# Fitting a nanobody to an HPr family protein

Burying a greasy surface favors association, but burying a polar group costs it its hydrogen bonds to water. This site on an HPr family phosphocarrier protein from Lachnospiraceae poses both sides of that problem, with valine, leucine and methionine lying beside glutamate, lysine and asparagine.

Target sequence: MKKRPKSRKDAENMISLPLKFDEVESVEEFVNMVKRLDYDVDVKIGQCVFDAKSLMSVLMIAGNPDAVVEAHTNDIEAFKKKFKDYLQ

Starting nanobody: EVQLVESGGGLVQPGRSLTLSCAASGFTLSDNVMGWYRQAPGKQRELVAAIFRGLTYYADSVKGRFTISRDNAKNSIYLQMNSLRPEDTALYYCARIEFRGGGPIFDVWGQGTQVTVSS

Structure prediction before any mutation:
Amino acid sequence: MKKRPKSRKDAENMISLPLKFDEVESVEEFVNMVKRLDYDVDVKIGQCVFDAKSLMSVLMIAGNPDAVVEAHTNDIEAFKKKFKDYLQ
Amino acid sequence: EVQLVESGGGLVQPGRSLTLSCAASGFTLSDNVMGWYRQAPGKQRELVAAIFRGLTYYADSVKGRFTISRDNAKNSIYLQMNSLRPEDTALYYCARIEFRGGGPIFDVWGQGTQVTVSS
């Protein structure tokens, strides 16, 4: 039996968060903060999934307008507050 | 005048080694993310290896066989390519990755150096 899909506003643990970096040091700071989380964070472009704890993965795809960040946590608002300087 | 000049390509047999060099002028390599890209005929350009402040990245297809390094005194980066395979045949480019408008862009690269691996 197919589950009723949640509305797009209710999609859990997947949020389109456009990332903004003015320089490479900003990307390094972002990745170091993500590395300290006790949960996984991914960056996705379509079907491709990359680990946001990898500096080179974030560097190569964060400027893509189709990139989304997925934080594997039940507290998305805490994630947004913590990383607000890197979101646009 | 910002320039990147690649060298060291050639024709080699499978299993052999080559070292590519990239000399930069007009900017300081150590302040930048630098990388090696390759493009085979009919294929998209592929990031092969990159280096930033002692951190390195390698594509899965070359991990364990290729080593990127930097010599800050010579303002140069290198790609040591061991155990070369026919599928490594490509035009290899040195590149600088820069940030503009909220994301990384690729805006400085050289003319490339051809590597051909043929039995």

All structures and effects on binding here are computed from a model's assessment of the interface, not measured. Each variant is made from the best design so far, called the parent. Numbering is sequential along each chain, and the CDRs are the nanobody's three variable loops.

## 1. Positions 52, 57 and 97

Problem: What comes of changing F to G at position 52 and Y to D at position 57 in CDR2, plus I to F at position 97 in CDR3?

Solution: The combination is predicted to be strongly beneficial and becomes the parent. The starting nanobody has no reliable placement, but this variant docks. Its D57 hydrogen-bonds to target S54 and the backbone of target L55 and M56, while resting against M56. Binder F97 meets target L59, and G52 grazes target E28 and L55. No single change can take the credit.

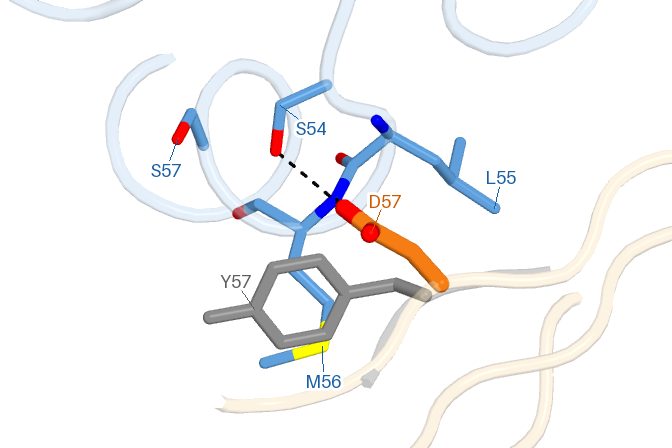
Y (gray) to D (orange) at position 57, with the old binder overlaid on the new pose and target S54, L55 and M56 in blue. The close-ups each come from a single predicted structure, whose polar contacts are dashed; the text follows the consensus of the predictions, so the two can differ.

## 2. Positions 33 and 52

Problem: How do V to Y at position 33 in CDR1 and G to R at position 52 fare?

Solution: Together they are predicted to be severely damaging. The parent's V33 rests on target V24 and L59, whereas the variant cannot be placed with confidence. Both residues grow, so crowding is plausible.

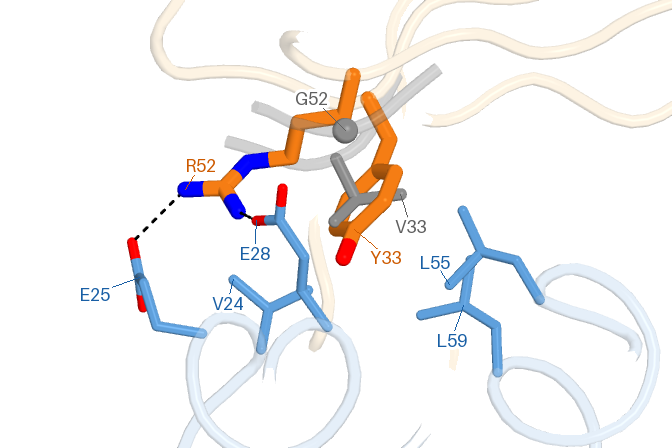
V to Y at position 33 and G to R at position 52, with target V24, E28, L55 and L59.

## 3. Positions 50, 57 and 99

Problem: What about A to I at position 50, D to F at position 57 and F to H at position 99?

Solution: This set is predicted to be highly deleterious, leaving no convincing complex. In the parent, A50 touches target M56, and F99 in CDR3 nestles among target F21, D22, E23, V24, V27 and A62. Added bulk, lost D57 hydrogen bonds and the more polar histidine could each contribute.

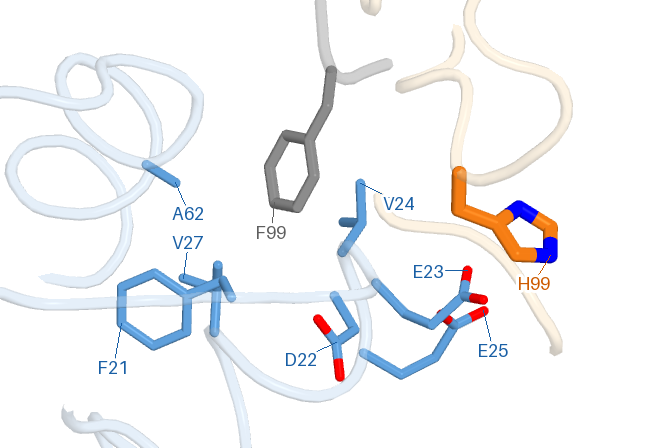
F to H at position 99, overlaid on the parent's pose beside target F21, V24, V27 and A62.

## 4. Position 103

Problem: Does G to T at position 103 in CDR3 matter?

Solution: The change is predicted to be neutral and is not kept. Glycine skims target G63 and N64, and threonine skims only G63, so little seems to be at stake.

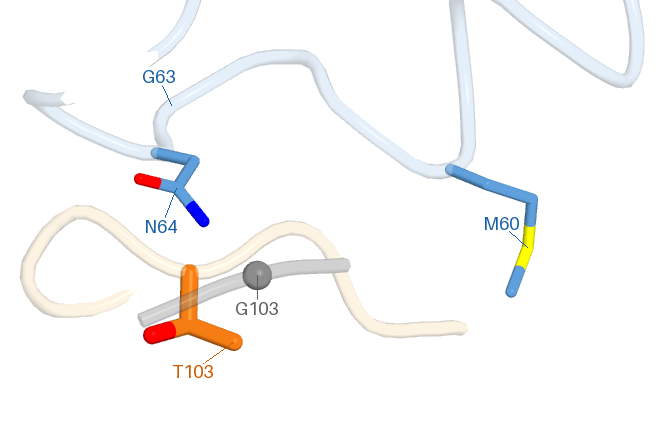
G to T at position 103, with target M60, G63 and N64.

## 5. Position 33

Problem: What does V to I at position 33 do?

Solution: It is predicted to be advantageous, and I33 joins the parent. Both residues lie against target V24 and L59, and isoleucine's extra carbon may fill that hydrophobic space better. The gain comes even though binder R53 loses contact with target E25.

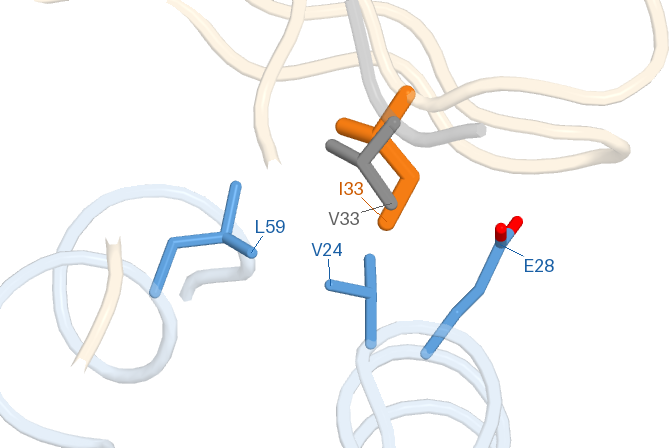
V to I at position 33, with target V24, E28 and L59.

## 6. Position 57

Problem: How does the interface respond to D to E at position 57?

Solution: This change is predicted to be strongly deleterious. Glutamate still touches target S54, L55 and M56 but loses aspartate's hydrogen bonds to them. Elsewhere, binder A50 leaves target M56, while binder L55 and P104 gain contacts with target L55 and M60, respectively.

Target L55 and M56 begin a helix, where free backbone NH groups typically welcome a carboxylate. The charge is unchanged, so the extra methylene probably spoils the geometry.

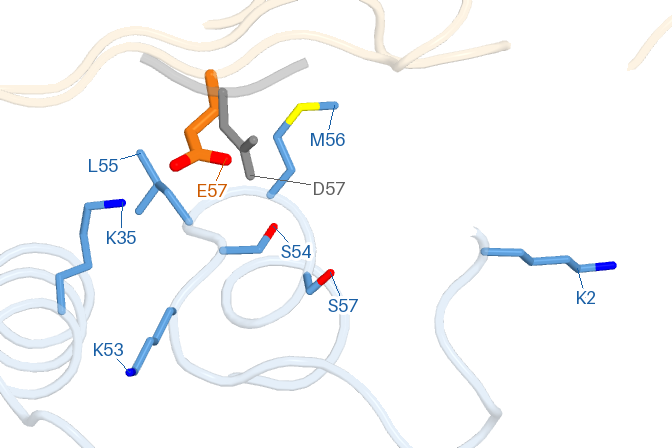
D to E at position 57, with target S54, L55 and M56.

## 7. Positions 32 and 54

Problem: What follows from N to Y at position 32 in CDR1 and G to T at position 54 in CDR2?

Solution: The pair is predicted to be tolerated without clear gain, so the parent stays. Neither residue at binder position 32 holds a steady contact. T54 keeps glycine's backbone hydrogen bond to target E28 and adds side-chain bonds to target E28 and N32. These may merely repay the cost of shedding water, or Y32 may offset them.

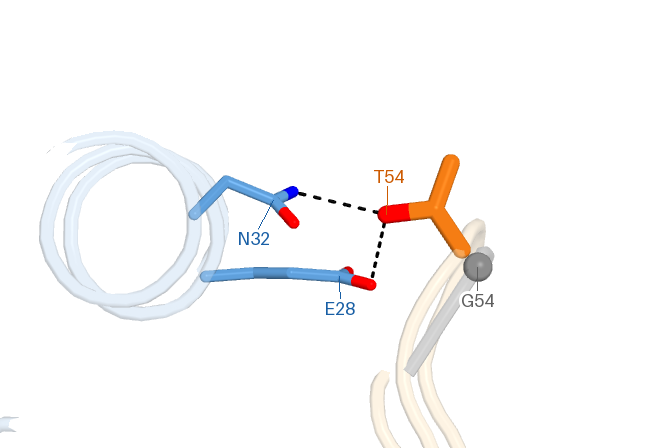
G to T at position 54, with target E28 and N32.

## 8. Position 57

Problem: What is the effect of D to L at position 57?

Solution: Leucine is predicted to be very damaging, and the docking becomes uncertain. It is close to aspartate in size and branching, but its side chain cannot hydrogen-bond to target S54 or the neighboring backbone, which likely explains the loss.

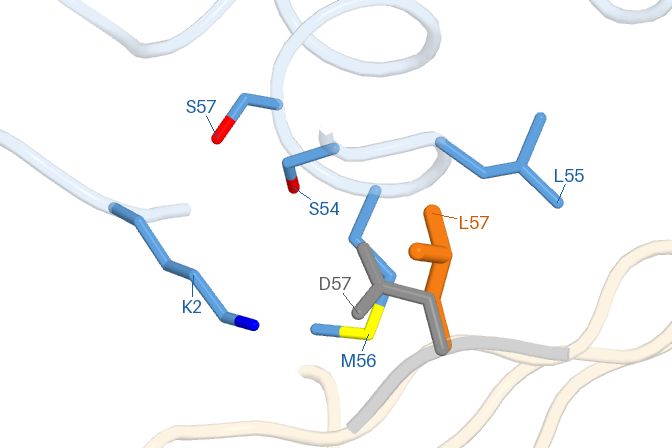
D to L at position 57, overlaid on the parent's pose beside target S54, L55 and M56.

## 9. Positions 55 and 57

Problem: How does L to Q at position 55 combine with D to E at position 57?

Solution: The result is predicted to be highly deleterious, with no dependable binding mode. In the parent's CDR2, L55 lies along target E28, V31, N32 and K35. Glutamine may suit that helix face less well, but E57 alone already brings a large predicted loss.

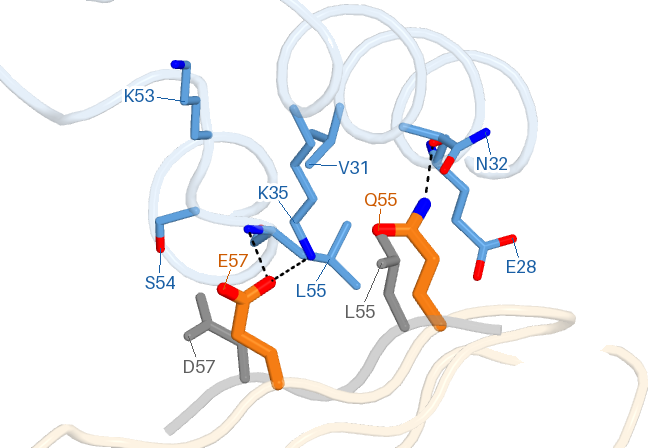
L to Q at position 55 and D to E at position 57, with target E28, V31, K35 and S54.

## 10. Positions 33 and 103

Problem: Where do I to L at position 33 and G to D at position 103 lead?

Solution: They are predicted to be deleterious, though not drastically. L33 keeps target V24 but trades L59 for target E28 and L55, and binder A50 loses target M56. D103, like glycine, only brushes target G63. The shifted packing suggests that branching at position 33 matters, although that change is not isolated.

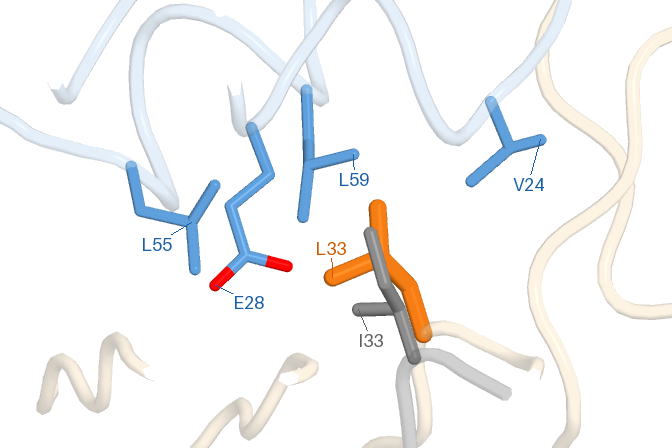
I to L at position 33, with target V24, E28, L55 and L59.

## 11. Positions 33, 97 and 99

Problem: What happens with I to D at position 33, F to W at position 97 and F to H at position 99?

Solution: The trio is predicted to be severely damaging, and no trustworthy placement emerges. The parent's residues cover hydrophobic surface that includes target V24, V27 and L59. A charge, a larger ring and a more polar ring could each disturb that fit.

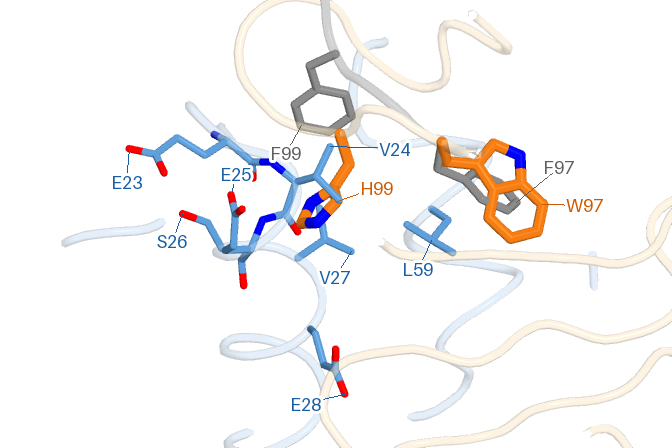
F to W at position 97 and F to H at position 99, overlaid on the parent's pose beside target V24, V27 and L59.

## 12. Position 57

Problem: How does D to Y at position 57, restoring the starting residue, play out?

Solution: Reversion is predicted to be strongly deleterious, leaving the complex unresolved. Tyrosine's bulky ring presumably cannot reproduce aspartate's bonds to target S54, L55 and M56. This supports a share for D57 in the first variant's gain.

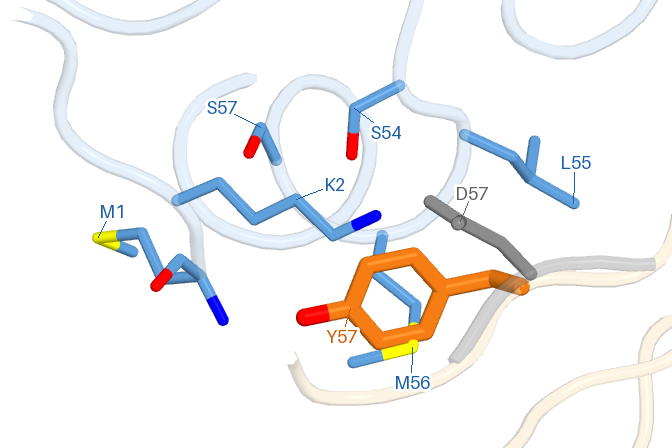
D to Y at position 57, overlaid on the parent's pose beside target S54, L55 and M56.

## 13. Positions 54, 55 and 57

Problem: What if CDR2 takes G to K at position 54, L to Q at position 55 and D to W at position 57?

Solution: These changes are predicted to be very damaging. The parent's loop reaches both target E28 and S54, while the variant finds no clear seat. Losing D57 could be enough, so the other effects remain unknown.

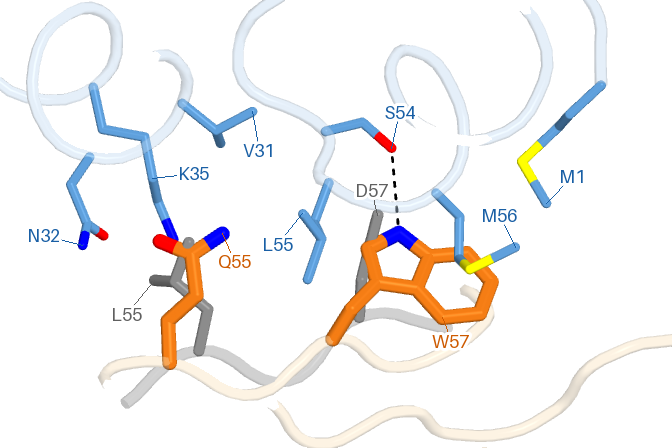
L to Q at position 55 and D to W at position 57, with target V31, K35, S54 and M56.

## 14. Positions 33, 57 and 103

Problem: How do I to N at position 33, D to T at position 57 and G to F at position 103 perform?

Solution: Collectively they are predicted to be highly deleterious, with no credible docking. Asparagine is probably a poor partner for target V24 and L59, and threonine lacks the carboxylate that binds the target backbone. The effect of F103 cannot be separated.

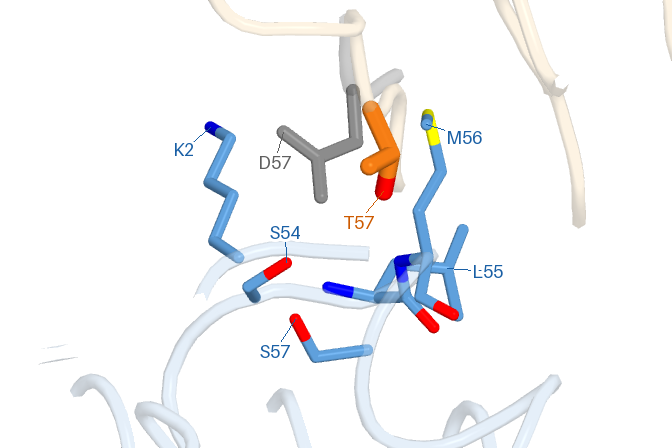
D to T at position 57, overlaid on the parent's pose beside target S54, L55 and M56.

## 15. Positions 55, 57 and 97

Problem: What results from L to D at position 55, D to S at position 57 and F to S at position 97?

Solution: This variant is predicted to be severely damaging to binding, and its orientation is uncertain. It gives up the D57 carboxylate and the ring against target L59, and its D55 may repel target E28.

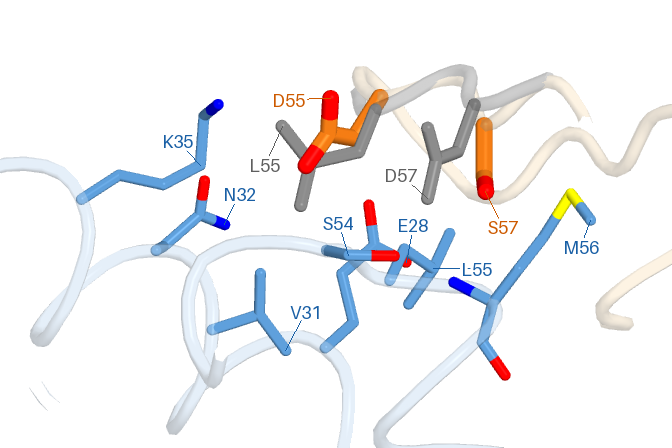
L to D at position 55 and D to S at position 57, overlaid on the parent's pose beside target E28, K35, S54 and M56.

## 16. Position 57

Problem: What does D to Q at position 57 bring?

Solution: Glutamine is predicted to be strongly deleterious, and no reliable complex forms in the model. It can hydrogen-bond, but is longer than aspartate and uncharged, apparently a poor match for target S54 and the adjoining backbone.

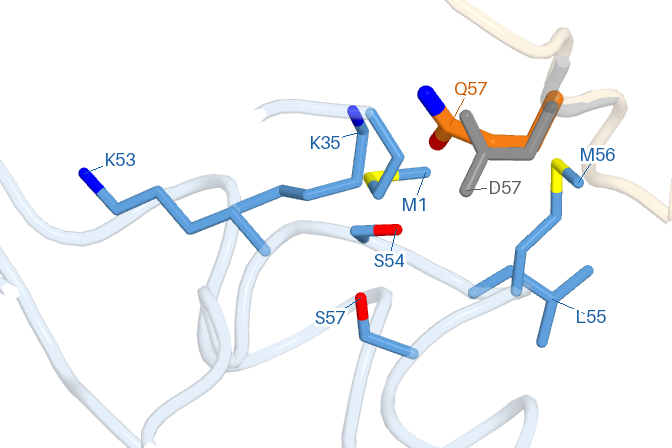
D to Q at position 57, with target S54, L55 and M56.

## 17. Positions 52, 102 and 106

Problem: How about G to K at position 52, with G to E at position 102 and F to M at position 106 in CDR3?

Solution: The set is predicted to be very damaging, leaving the placement in doubt. In the parent, G52 sits lightly by target E28 and L55, G102 grazes target G63, and F106 leans on target M60. Crowding at position 52 would also fit variant 2, but neither variant isolates it.

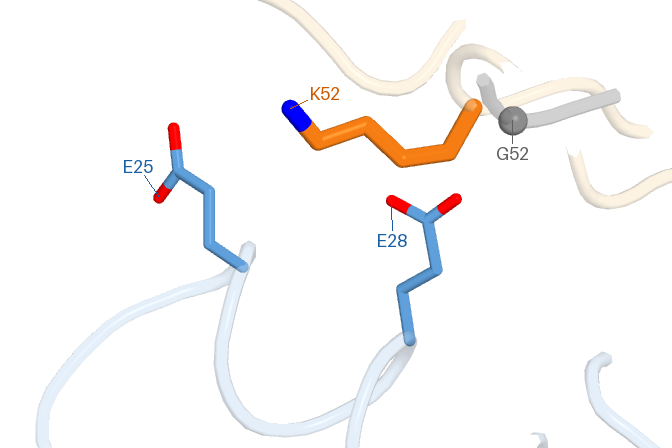
G to K at position 52, with target E25 and E28.

## 18. Positions 54 and 104

Problem: What do G to T at position 54 and P to R at position 104 in CDR3 do together?

Solution: The pair is predicted to be beneficial, and both are kept. T54 again adds hydrogen bonds to target E28 and N32, and binder L55 gains contact with target L55. Proline rests on target G63, whereas R104 has no stable partner. Because T54 makes the same bonds in the neutral variant 7, the contacts do not fully explain the gain.

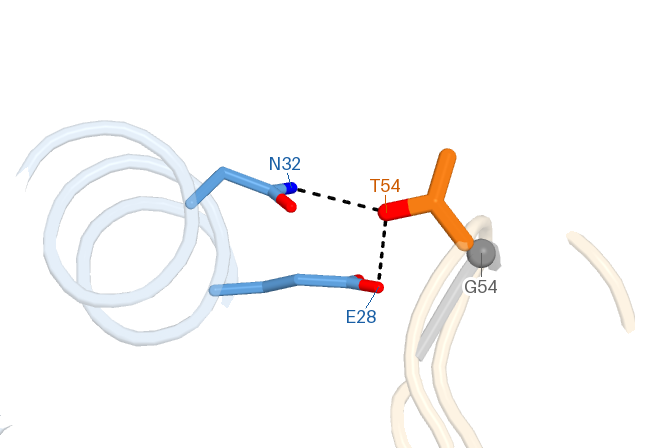
G to T at position 54, beside target E28 and N32.

## What this target wants

Variant 18 is the best design overall. It carries I33, G52, T54, D57, F97 and R104 and is predicted to bind far better than the start, with moderate confidence in its modelled interface.

Final nanobody: EVQLVESGGGLVQPGRSLTLSCAASGFTLSDNIMGWYRQAPGKQRELVAAIGRTLTDYADSVKGRFTISRDNAKNSIYLQMNSLRPEDTALYYCARFEFRGGGRIFDVWGQGTQVTVSS

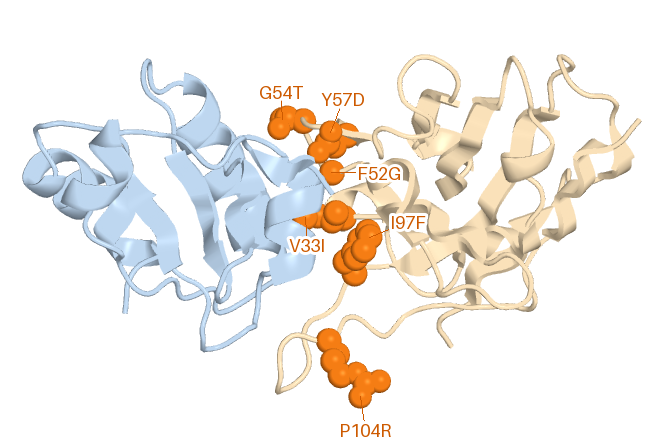
The final complex, with the target pale blue, the binder pale orange and side chains that differ from the start as orange spheres.

Most clearly, the predictions favor aspartate at binder position 57. Its short carboxylate hydrogen-bonds to target S54 and the backbone of target L55 and M56, and in the final model it also forms a salt bridge with target K2.

They also favor hydrophobic cover: binder I33 on target V24 and L59, F97 on target L59, F99 among target F21, V24, V27 and A62, and binder L55 along the helix bearing target V31. Only I33 has support from a single change. Framework L47, never varied, covers target M56 and M60. The backbone of binder residues 53 to 55 bonds to target E28, and threonine fits at position 54, although its predicted benefit appears only alongside R104.

Above all, the predictions argue against replacing D57, even with glutamate. More tentatively, since these changes come in combinations, they argue against long side chains at position 52 and more polar replacements at positions 33, 55, 97 and 99.